The target is MshA, an MSHA biogenesis protein from Vibrio; the sequence shown may cover just one of its domains.

Target sequence: SLQGLKGAMQGAAGIVYGKAAIDGKDSISDRSATINLGSNNVVKLMNGYPQGNEDGIAKAVSGLEDDWSAVSGSGGTNATSISYSFKGYTSATTEKCSVSYTMVASASEPTIIVNKCN

The binder is a 91-residue minibinder, which starts as: DDDDDDEIIEEIQKLVQKTIKLVVPAAKFASDSQKEELRTQYDIFEKYNKKFVDIIDDDDGDDDDIDEILKKLMSPLLKLEKIAKKVMKEQ

Here is the predicted structure of the unmutated complex.
Amino acid sequence: SLQGLKGAMQGAAGIVYGKAAIDGKDSISDRSATINLGSNNVVKLMNGYPQGNEDGIAKAVSGLEDDWSAVSGSGGTNATSISYSFKGYTSATTEKCSVSYTMVASASEPTIIVNKCN
Amino acid sequence: DDDDDDEIIEEIQKLVQKTIKLVVPAAKFASDSQKEELRTQYDIFEKYNKKFVDIIDDDDGDDDDIDEILKKLMSPLLKLEKIAKKVMKEQ
Repeated sequence: SLQGLKGAMQGAAGIVYGKAAIDGKDSISDRSATINLGSNNVVKLMNGYPQGNEDGIAKAVSGLEDDWSAVSGSGGTNATSISYSFKGYTSATTEKCSVSYTMVASASEPTIIVNKCN
Repeated sequence: DDDDDDEIIEEIQKLVQKTIKLVVPAAKFASDSQKEELRTQYDIFEKYNKKFVDIIDDDDGDDDDIDEILKKLMSPLLKLEKIAKKVMKEQ
């Protein structure tokens, strides 16, 4: 479910943040910080949390891009926000039937929003 | 039995988040030796949390396998909590 995906993102972001804090990378906002979650799974950080793009949150959540579809028009290099919906569901938008993960340099934590399908 | 699994999963996720909330501030005050202990246990926790997430997505998951993974996940979580609390108590 979309709420389930939000929970998975919250959990993965928290795990990343804890590791970043132990490594002293939880306050770096110039996009230079990364952590390795094992097996060369490198996650790009913003203030210790995954960046809001394919190099951040998508690497932090196991199987995210296998099990969910990125919403067209979200993400991209250095993007602060990326949205996902059900696998193969092309009618989703960044404001409808999706989960949006946003992490901006001015924030101390990510914002994760469920956009209802209605 | 799916309802029982959902409750266990939710409680484990809550425990994980609670533990991380203890670890983050402790990491700032921990000695080099305490940071190394945190890193060691955090790596073990990460390993078994990934196995836990993978097995709860598997329809063929065996209850005995889930119990074994949970035991291996709980050990580093308890150690992380103990280390973090000790660091903060020393402040």

The site centers on a target helix bearing G11, G14, I15, Y17, G18, K19, A21, I22 and D23. It also takes in L37 on a strand, S62 and G63 in a loop, and the helical residue D67. The binder faces it with its first two helices. All structures and outcomes here are computational predictions, judged at the interface rather than measured. Each trial makes one substitution in the template, meaning the best design so far.

## Trial 1: R39W

Problem: Binder R39, on helix 2, rests against target I22 and forms a salt bridge with D23. What happens when it becomes tryptophan?

Solution: Predicted binding is far weaker, and the template stays. W39 touches target K19, I22, D23 and I35, but the binder shifts. Binder Q13 and I20 find new partners, while I20 leaves target I15, V23 leaves I22, and Y42 loses its hydrogen bond to the I15 backbone. The bulky ring probably cannot fit without disturbing its neighbors.

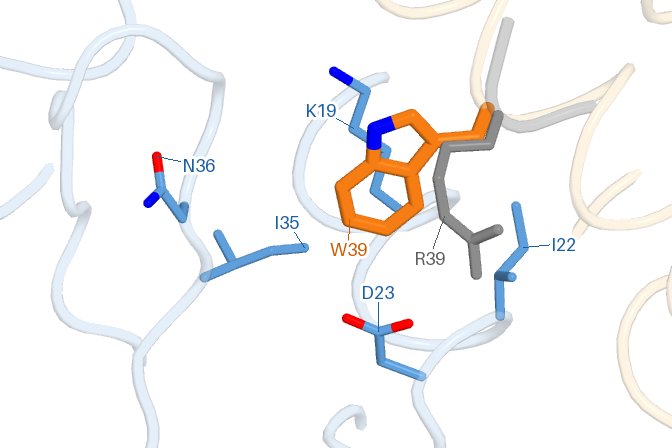
R39W near target K19, I22, D23 and I35, with the old binder laid onto the new pose, the old side chain gray, the new one orange and the target's residues blue. Each close-up shows one of several predicted models, with close polar atoms joined by dashes; some don't hold up in repeat predictions, and the text doesn't count them.

## Trial 2: D57R

Problem: Binder D57, further along helix 2, has no lasting contact with the target. What does reversing its charge do?

Solution: The substitution is computed to be favorable, and D57R enters the template. R57 reaches target S62 and G63 and forms a salt bridge with D67, while binder V16 picks up target I15. The gain could come from the new contacts, from removing a negative charge near target D66 and D67, or both.

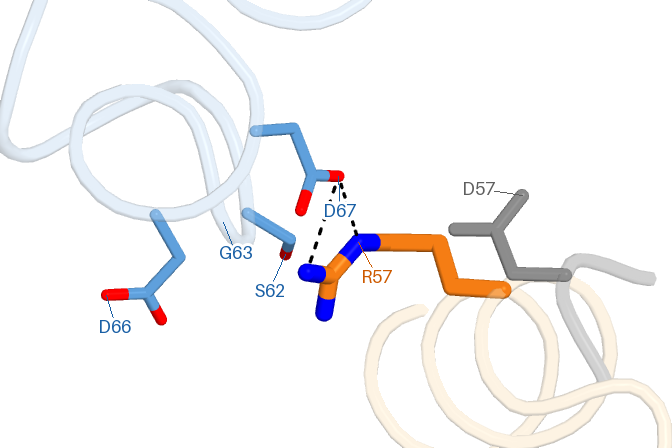
D57R with target S62, G63, D66 and D67.

## Trial 3: E46I

Problem: Binder E46, on helix 2, lies against target K19 and pairs with its charge. How does isoleucine compare?

Solution: This design ranks higher, so the template now carries both D57R and E46I. I46 keeps touching target K19 and adds L37. Lysine has a long hydrocarbon stem, and covering that stem and the leucine is probably worth more than a salt bridge that competes with water.

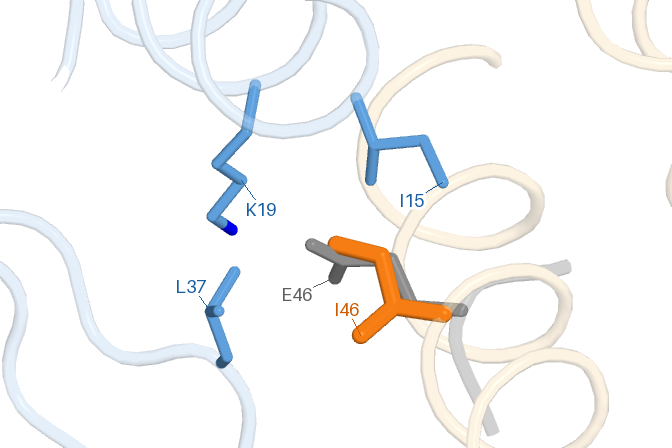
E46I with target I15, K19 and L37.

## Trial 4: E11K

Problem: Binder E11, on helix 1, makes no steady contact with MshA. Does switching it to a positive lysine matter?

Solution: The ranking is essentially unchanged, and E11 stays. K11 also has no regular partner, so its charge probably matters little here. Binder R57 gains a hydrogen bond to the backbone of target S62, without evident benefit.

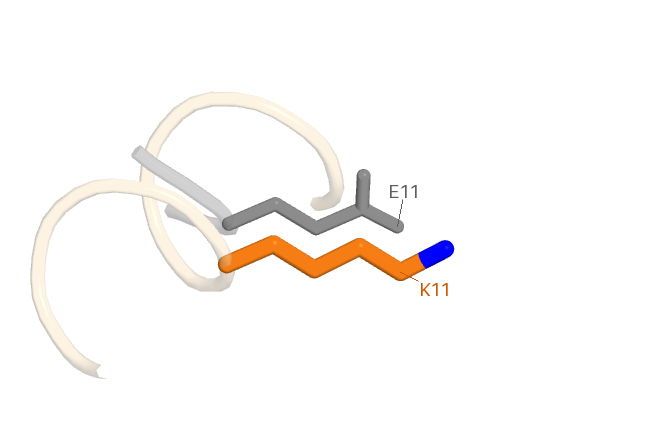
E11K, with no target residue close enough to draw.

## Trial 5: L15I

Problem: Binder L15 sits on helix 1, outside the contact surface. What follows from replacing it with its isomer, isoleucine?

Solution: Predicted binding holds level, and the template keeps leucine. The new residue does not engage the target either. Moving the branch closer to the backbone preserves size and hydrophobicity, which may be all this position needs.

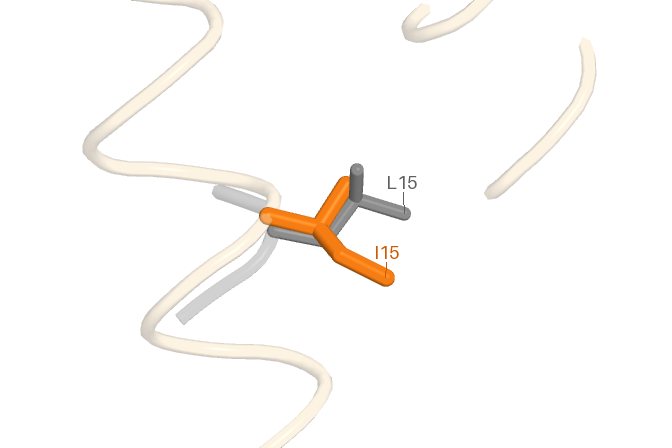
L15I, with no target residue in drawing range.

## Trial 6: V53M

Problem: Binder V53, on helix 2, just grazes target S62. What does a longer, more flexible methionine do?

Solution: The substitution is computed to be neutral and is not kept. M53 likewise only brushes S62. A small polar loop residue presumably offers little for a longer nonpolar chain to cover.

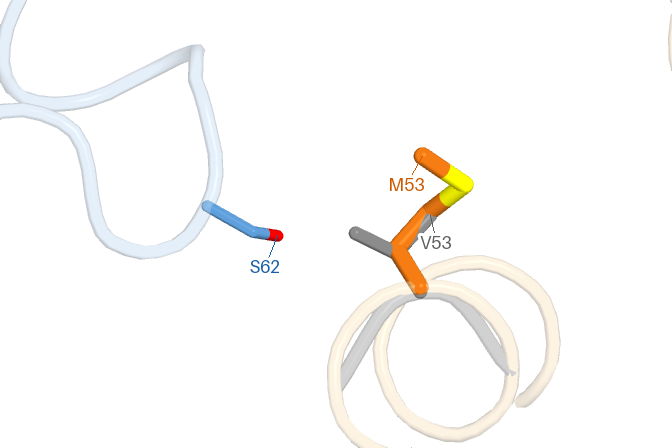
V53M with target S62.

## Trial 7: Y42K

Problem: Binder Y42, on helix 2, lies across target I15, G18, K19 and I22 and hydrogen-bonds to the I15 backbone. How does lysine fare in its place?

Solution: By the model, this variant is far less likely to bind, so Y42 remains. No reliable bound arrangement emerges, and the lysine's contacts cannot be described. Glycine has no side chain, so target G18 leaves room for a ring between its larger neighbors. Lysine probably fills that space poorly, and would bring a positive charge close to K19.

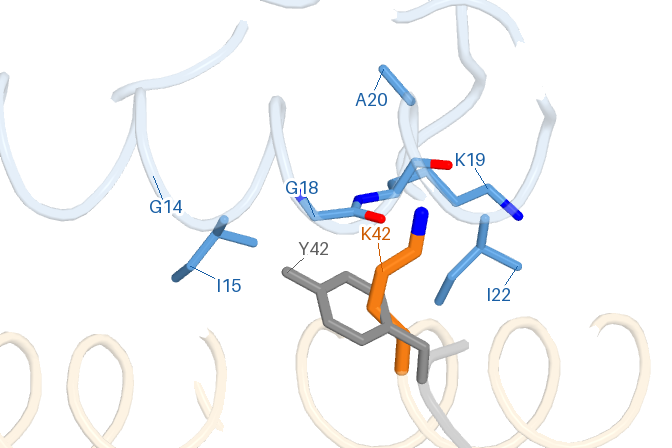
Y42K laid onto the earlier design's pose, with target G14, I15, G18, K19 and I22.

## Trial 8: N49H

Problem: Binder N49, on helix 2, makes only glancing contact with target I15. What changes with histidine?

Solution: The variant ranks alongside the template, which retains N49. H49 does settle against target I15, but this extra contact at the margin of the interface seems to add little.

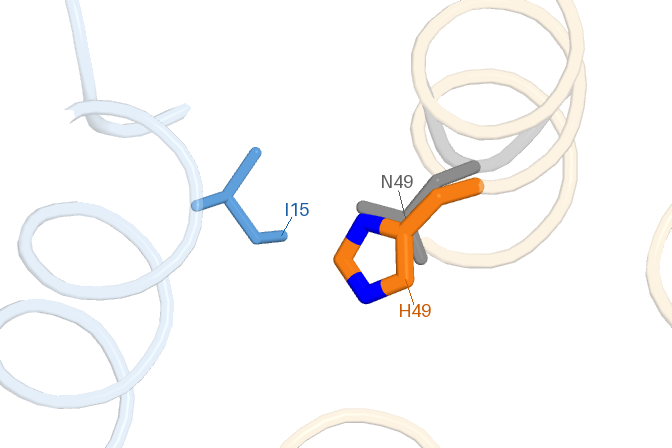
N49H with target I15.

## Trial 9: R57A

Problem: In the current template, binder R57 touches target S62 and forms a salt bridge with D67. What happens when it is trimmed to alanine?

Solution: Predicted binding is much the same, and R57 stays. A57 has no steady target contact, though binder D54 now hydrogen-bonds to target S62. Since the salt bridge is dispensable, the gain in trial 2 may owe more to removing aspartate from an acidic neighborhood than to adding arginine. The D54 bond may also compensate.

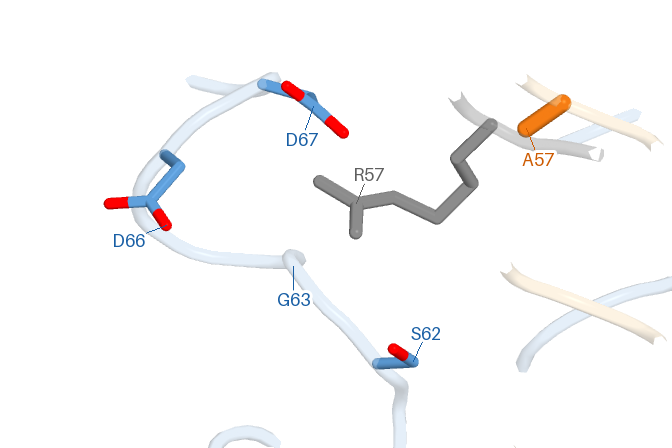
R57A with target S62, G63, D66 and D67.

## Trial 10: S33D

Problem: Binder S33, early in helix 2, has no regular partner on the target. What is the effect of an aspartate here?

Solution: The model finds binding about equally likely, and the serine is retained. D33 also stays clear of the target, so its charge probably has little to attract or repel there.

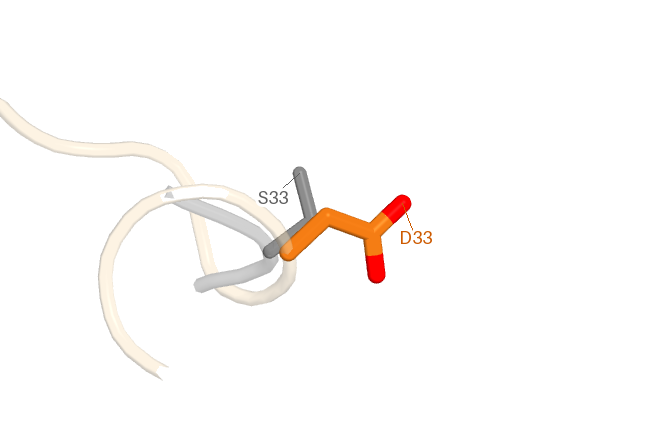
S33D, with no target residue near enough to show.

## Trial 11: I46F

Problem: Binder I46 nestles against target K19 and L37. How does the larger, aromatic phenylalanine do there?

Solution: The substitution is computed to be unfavorable, and I46 stays. F46 keeps target L37 and reaches I15, but loses K19. With glutamate also ranking below isoleucine, the position seems to prefer a compact nonpolar side chain that fits against both K19 and L37.

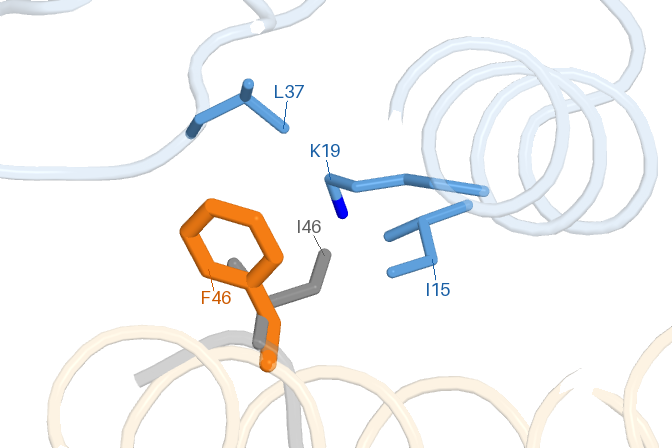
I46F with target I15, K19 and L37.

## Trial 12: F45L

Problem: Binder F45, on helix 2, leans on target I15. What comes of exchanging its ring for leucine?

Solution: The design ranks neither higher nor lower, and F45 is kept. L45 has no lasting target contact, and binder V16 also loses I15, while binder Q17 gains a hydrogen bond to the backbone of target G11. Either that bond offsets the losses or these contacts contribute little.

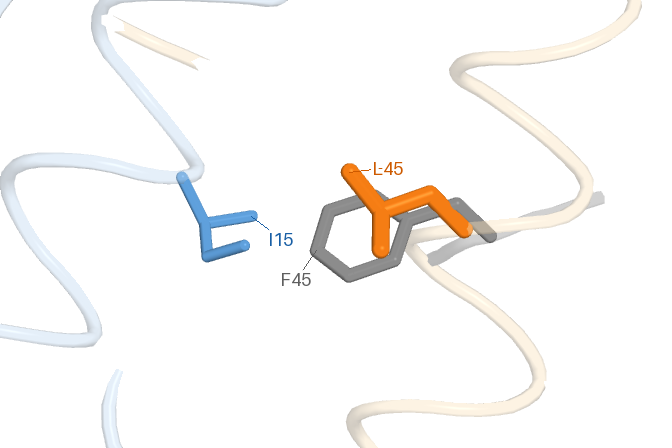
F45L with target I15.

## Trial 13: Q13K

Problem: Binder Q13, on helix 1, makes no consistent target contact in the template. Does lysine alter the picture?

Solution: Predicted binding is unchanged, as is the template. K13 finds no partner on MshA either. Both side chains are long and polar, and probably sit comfortably in water.

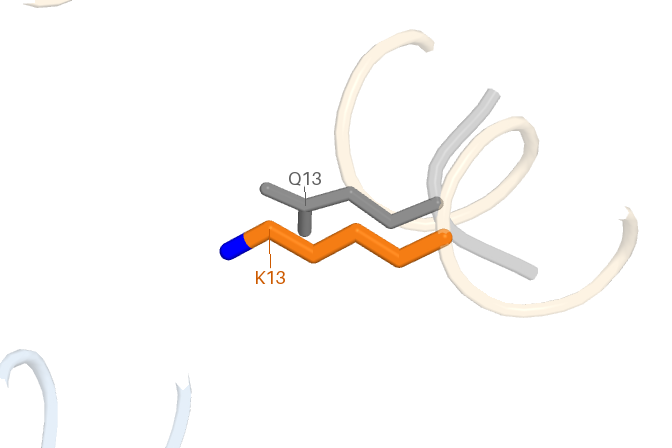
Q13K, with no target residue close enough to appear.

## Trial 14: Y42F

Problem: Binder Y42 covers target I15, G18, K19 and I22, with a hydrogen bond to the I15 backbone. What happens if only its hydroxyl is removed?

Solution: The change is computed to be neutral, and tyrosine stays. F42 loses the hydrogen bond but covers the same residues, and binder I46 gains contact with target I15. Set beside Y42K, this suggests that the ring does the important work.

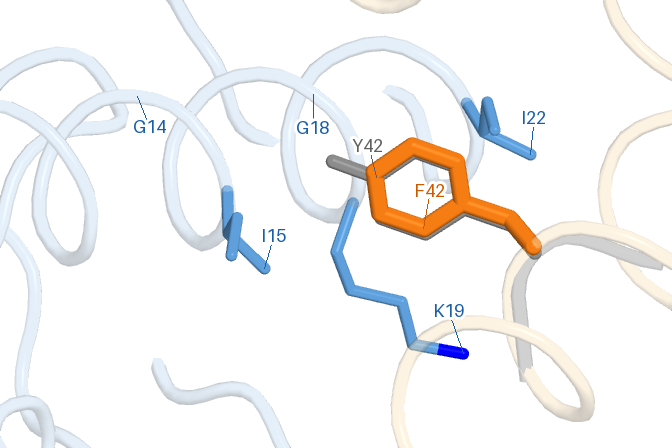
Y42F with target G14, I15, G18, K19 and I22.

## Trial 15: D4E

Problem: Binder D4 lies in the acidic stretch that opens helix 1, without a steady target contact. What does the slightly longer glutamate do?

Solution: The two designs rank about level, so D4 remains. E4 keeps the same charge and is likewise out of contact, which probably leaves the interface undisturbed.

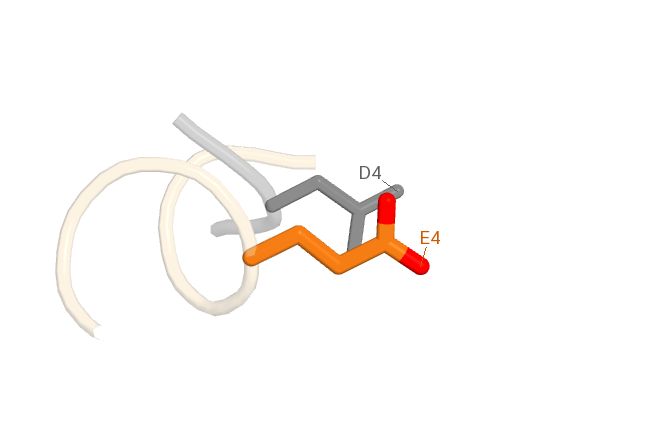
D4E, with no target residue within drawing distance.

## Trial 16: D43M

Problem: Binder D43, on helix 2, forms a salt bridge with target K19. How does uncharged methionine compare?

Solution: By the model, binding is no more or less likely, and the template keeps D43. M43 lies against target K19 and L37, and binder I46 adds target I15. Nonpolar contact appears to make up for the lost charge pair, without the net gain seen at position 46.

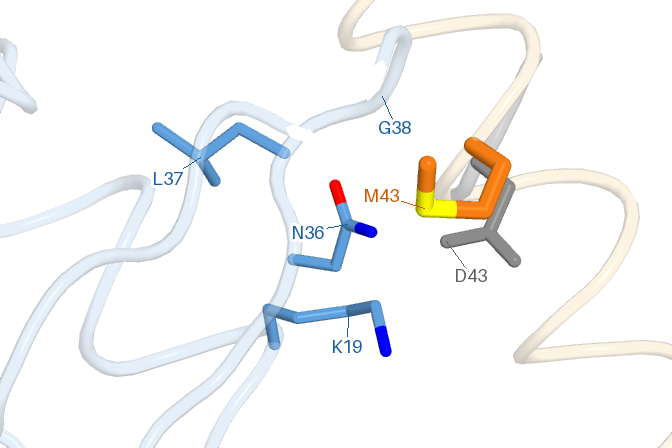
D43M with target K19, N36, L37 and G38.

## Trial 17: R39K

Problem: In the current template, binder R39 touches target I22, hydrogen-bonds to its backbone and forms a salt bridge with D23. What does lysine do in this position?

Solution: Predicted binding is comparable, and R39 stays. K39 retains contact with I22 but makes neither polar interaction, and binder A27 loses target A21. The setback with tryptophan therefore probably reflects bulk and the shifted pose more than the missing salt bridge.

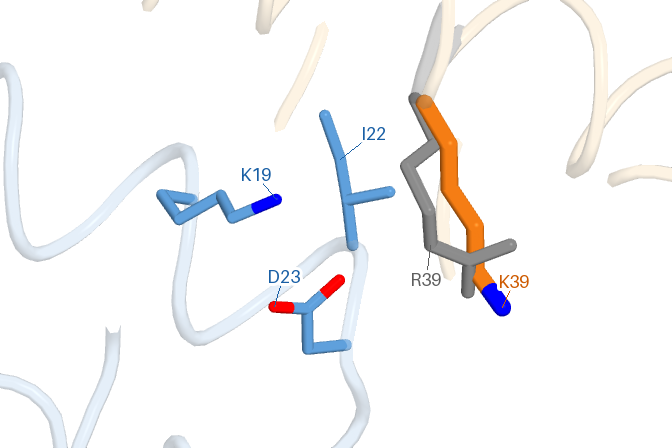
R39K with target K19, I22 and D23.

## What the predictions favor

The best design overall carries D57R and E46I. It ranks higher than the starting design, and its interface is predicted with confidence.

Final sequence: DDDDDDEIIEEIQKLVQKTIKLVVPAAKFASDSQKEELRTQYDIFIKYNKKFVDIIRDDDGDDDDIDEILKKLMSPLLKLEKIAKKVMKEQ

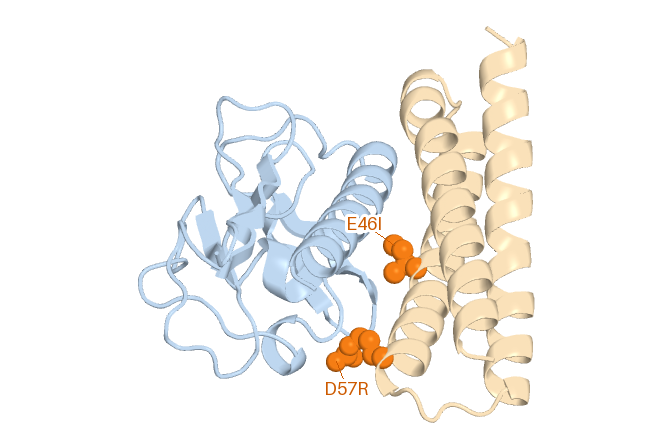
The whole final complex, with the target pale blue, the binder pale orange and the side chains that differ from the start as orange spheres.

The modelled interface rests mainly on nonpolar contact along the target helix. Binder V16, I20 and F45 meet target I15; V24 meets Y17 and A21; A27 meets A21 and I22; and V23 and L38 meet I22. Of these, only F45 is tested, and it can become leucine at no predicted cost.

The predictions favor an aromatic ring at binder position 42, tyrosine or phenylalanine, over target G18 and between I15 and I22. At 46 they favor a compact hydrophobic residue such as isoleucine, against target K19 and L37. Position 39 suits a slender, flexible arginine or lysine beside target I22. At 57, near target D67, arginine and alanine do similarly, so avoiding the original aspartate may be what counts. Position 43 accepts aspartate or methionine.

The predictions argue most strongly against lysine at 42 and tryptophan at 39, and also against phenylalanine at 46. The individual salt bridges tested all appear replaceable, so the shape and fit of the side chains around the target helix deserve attention first.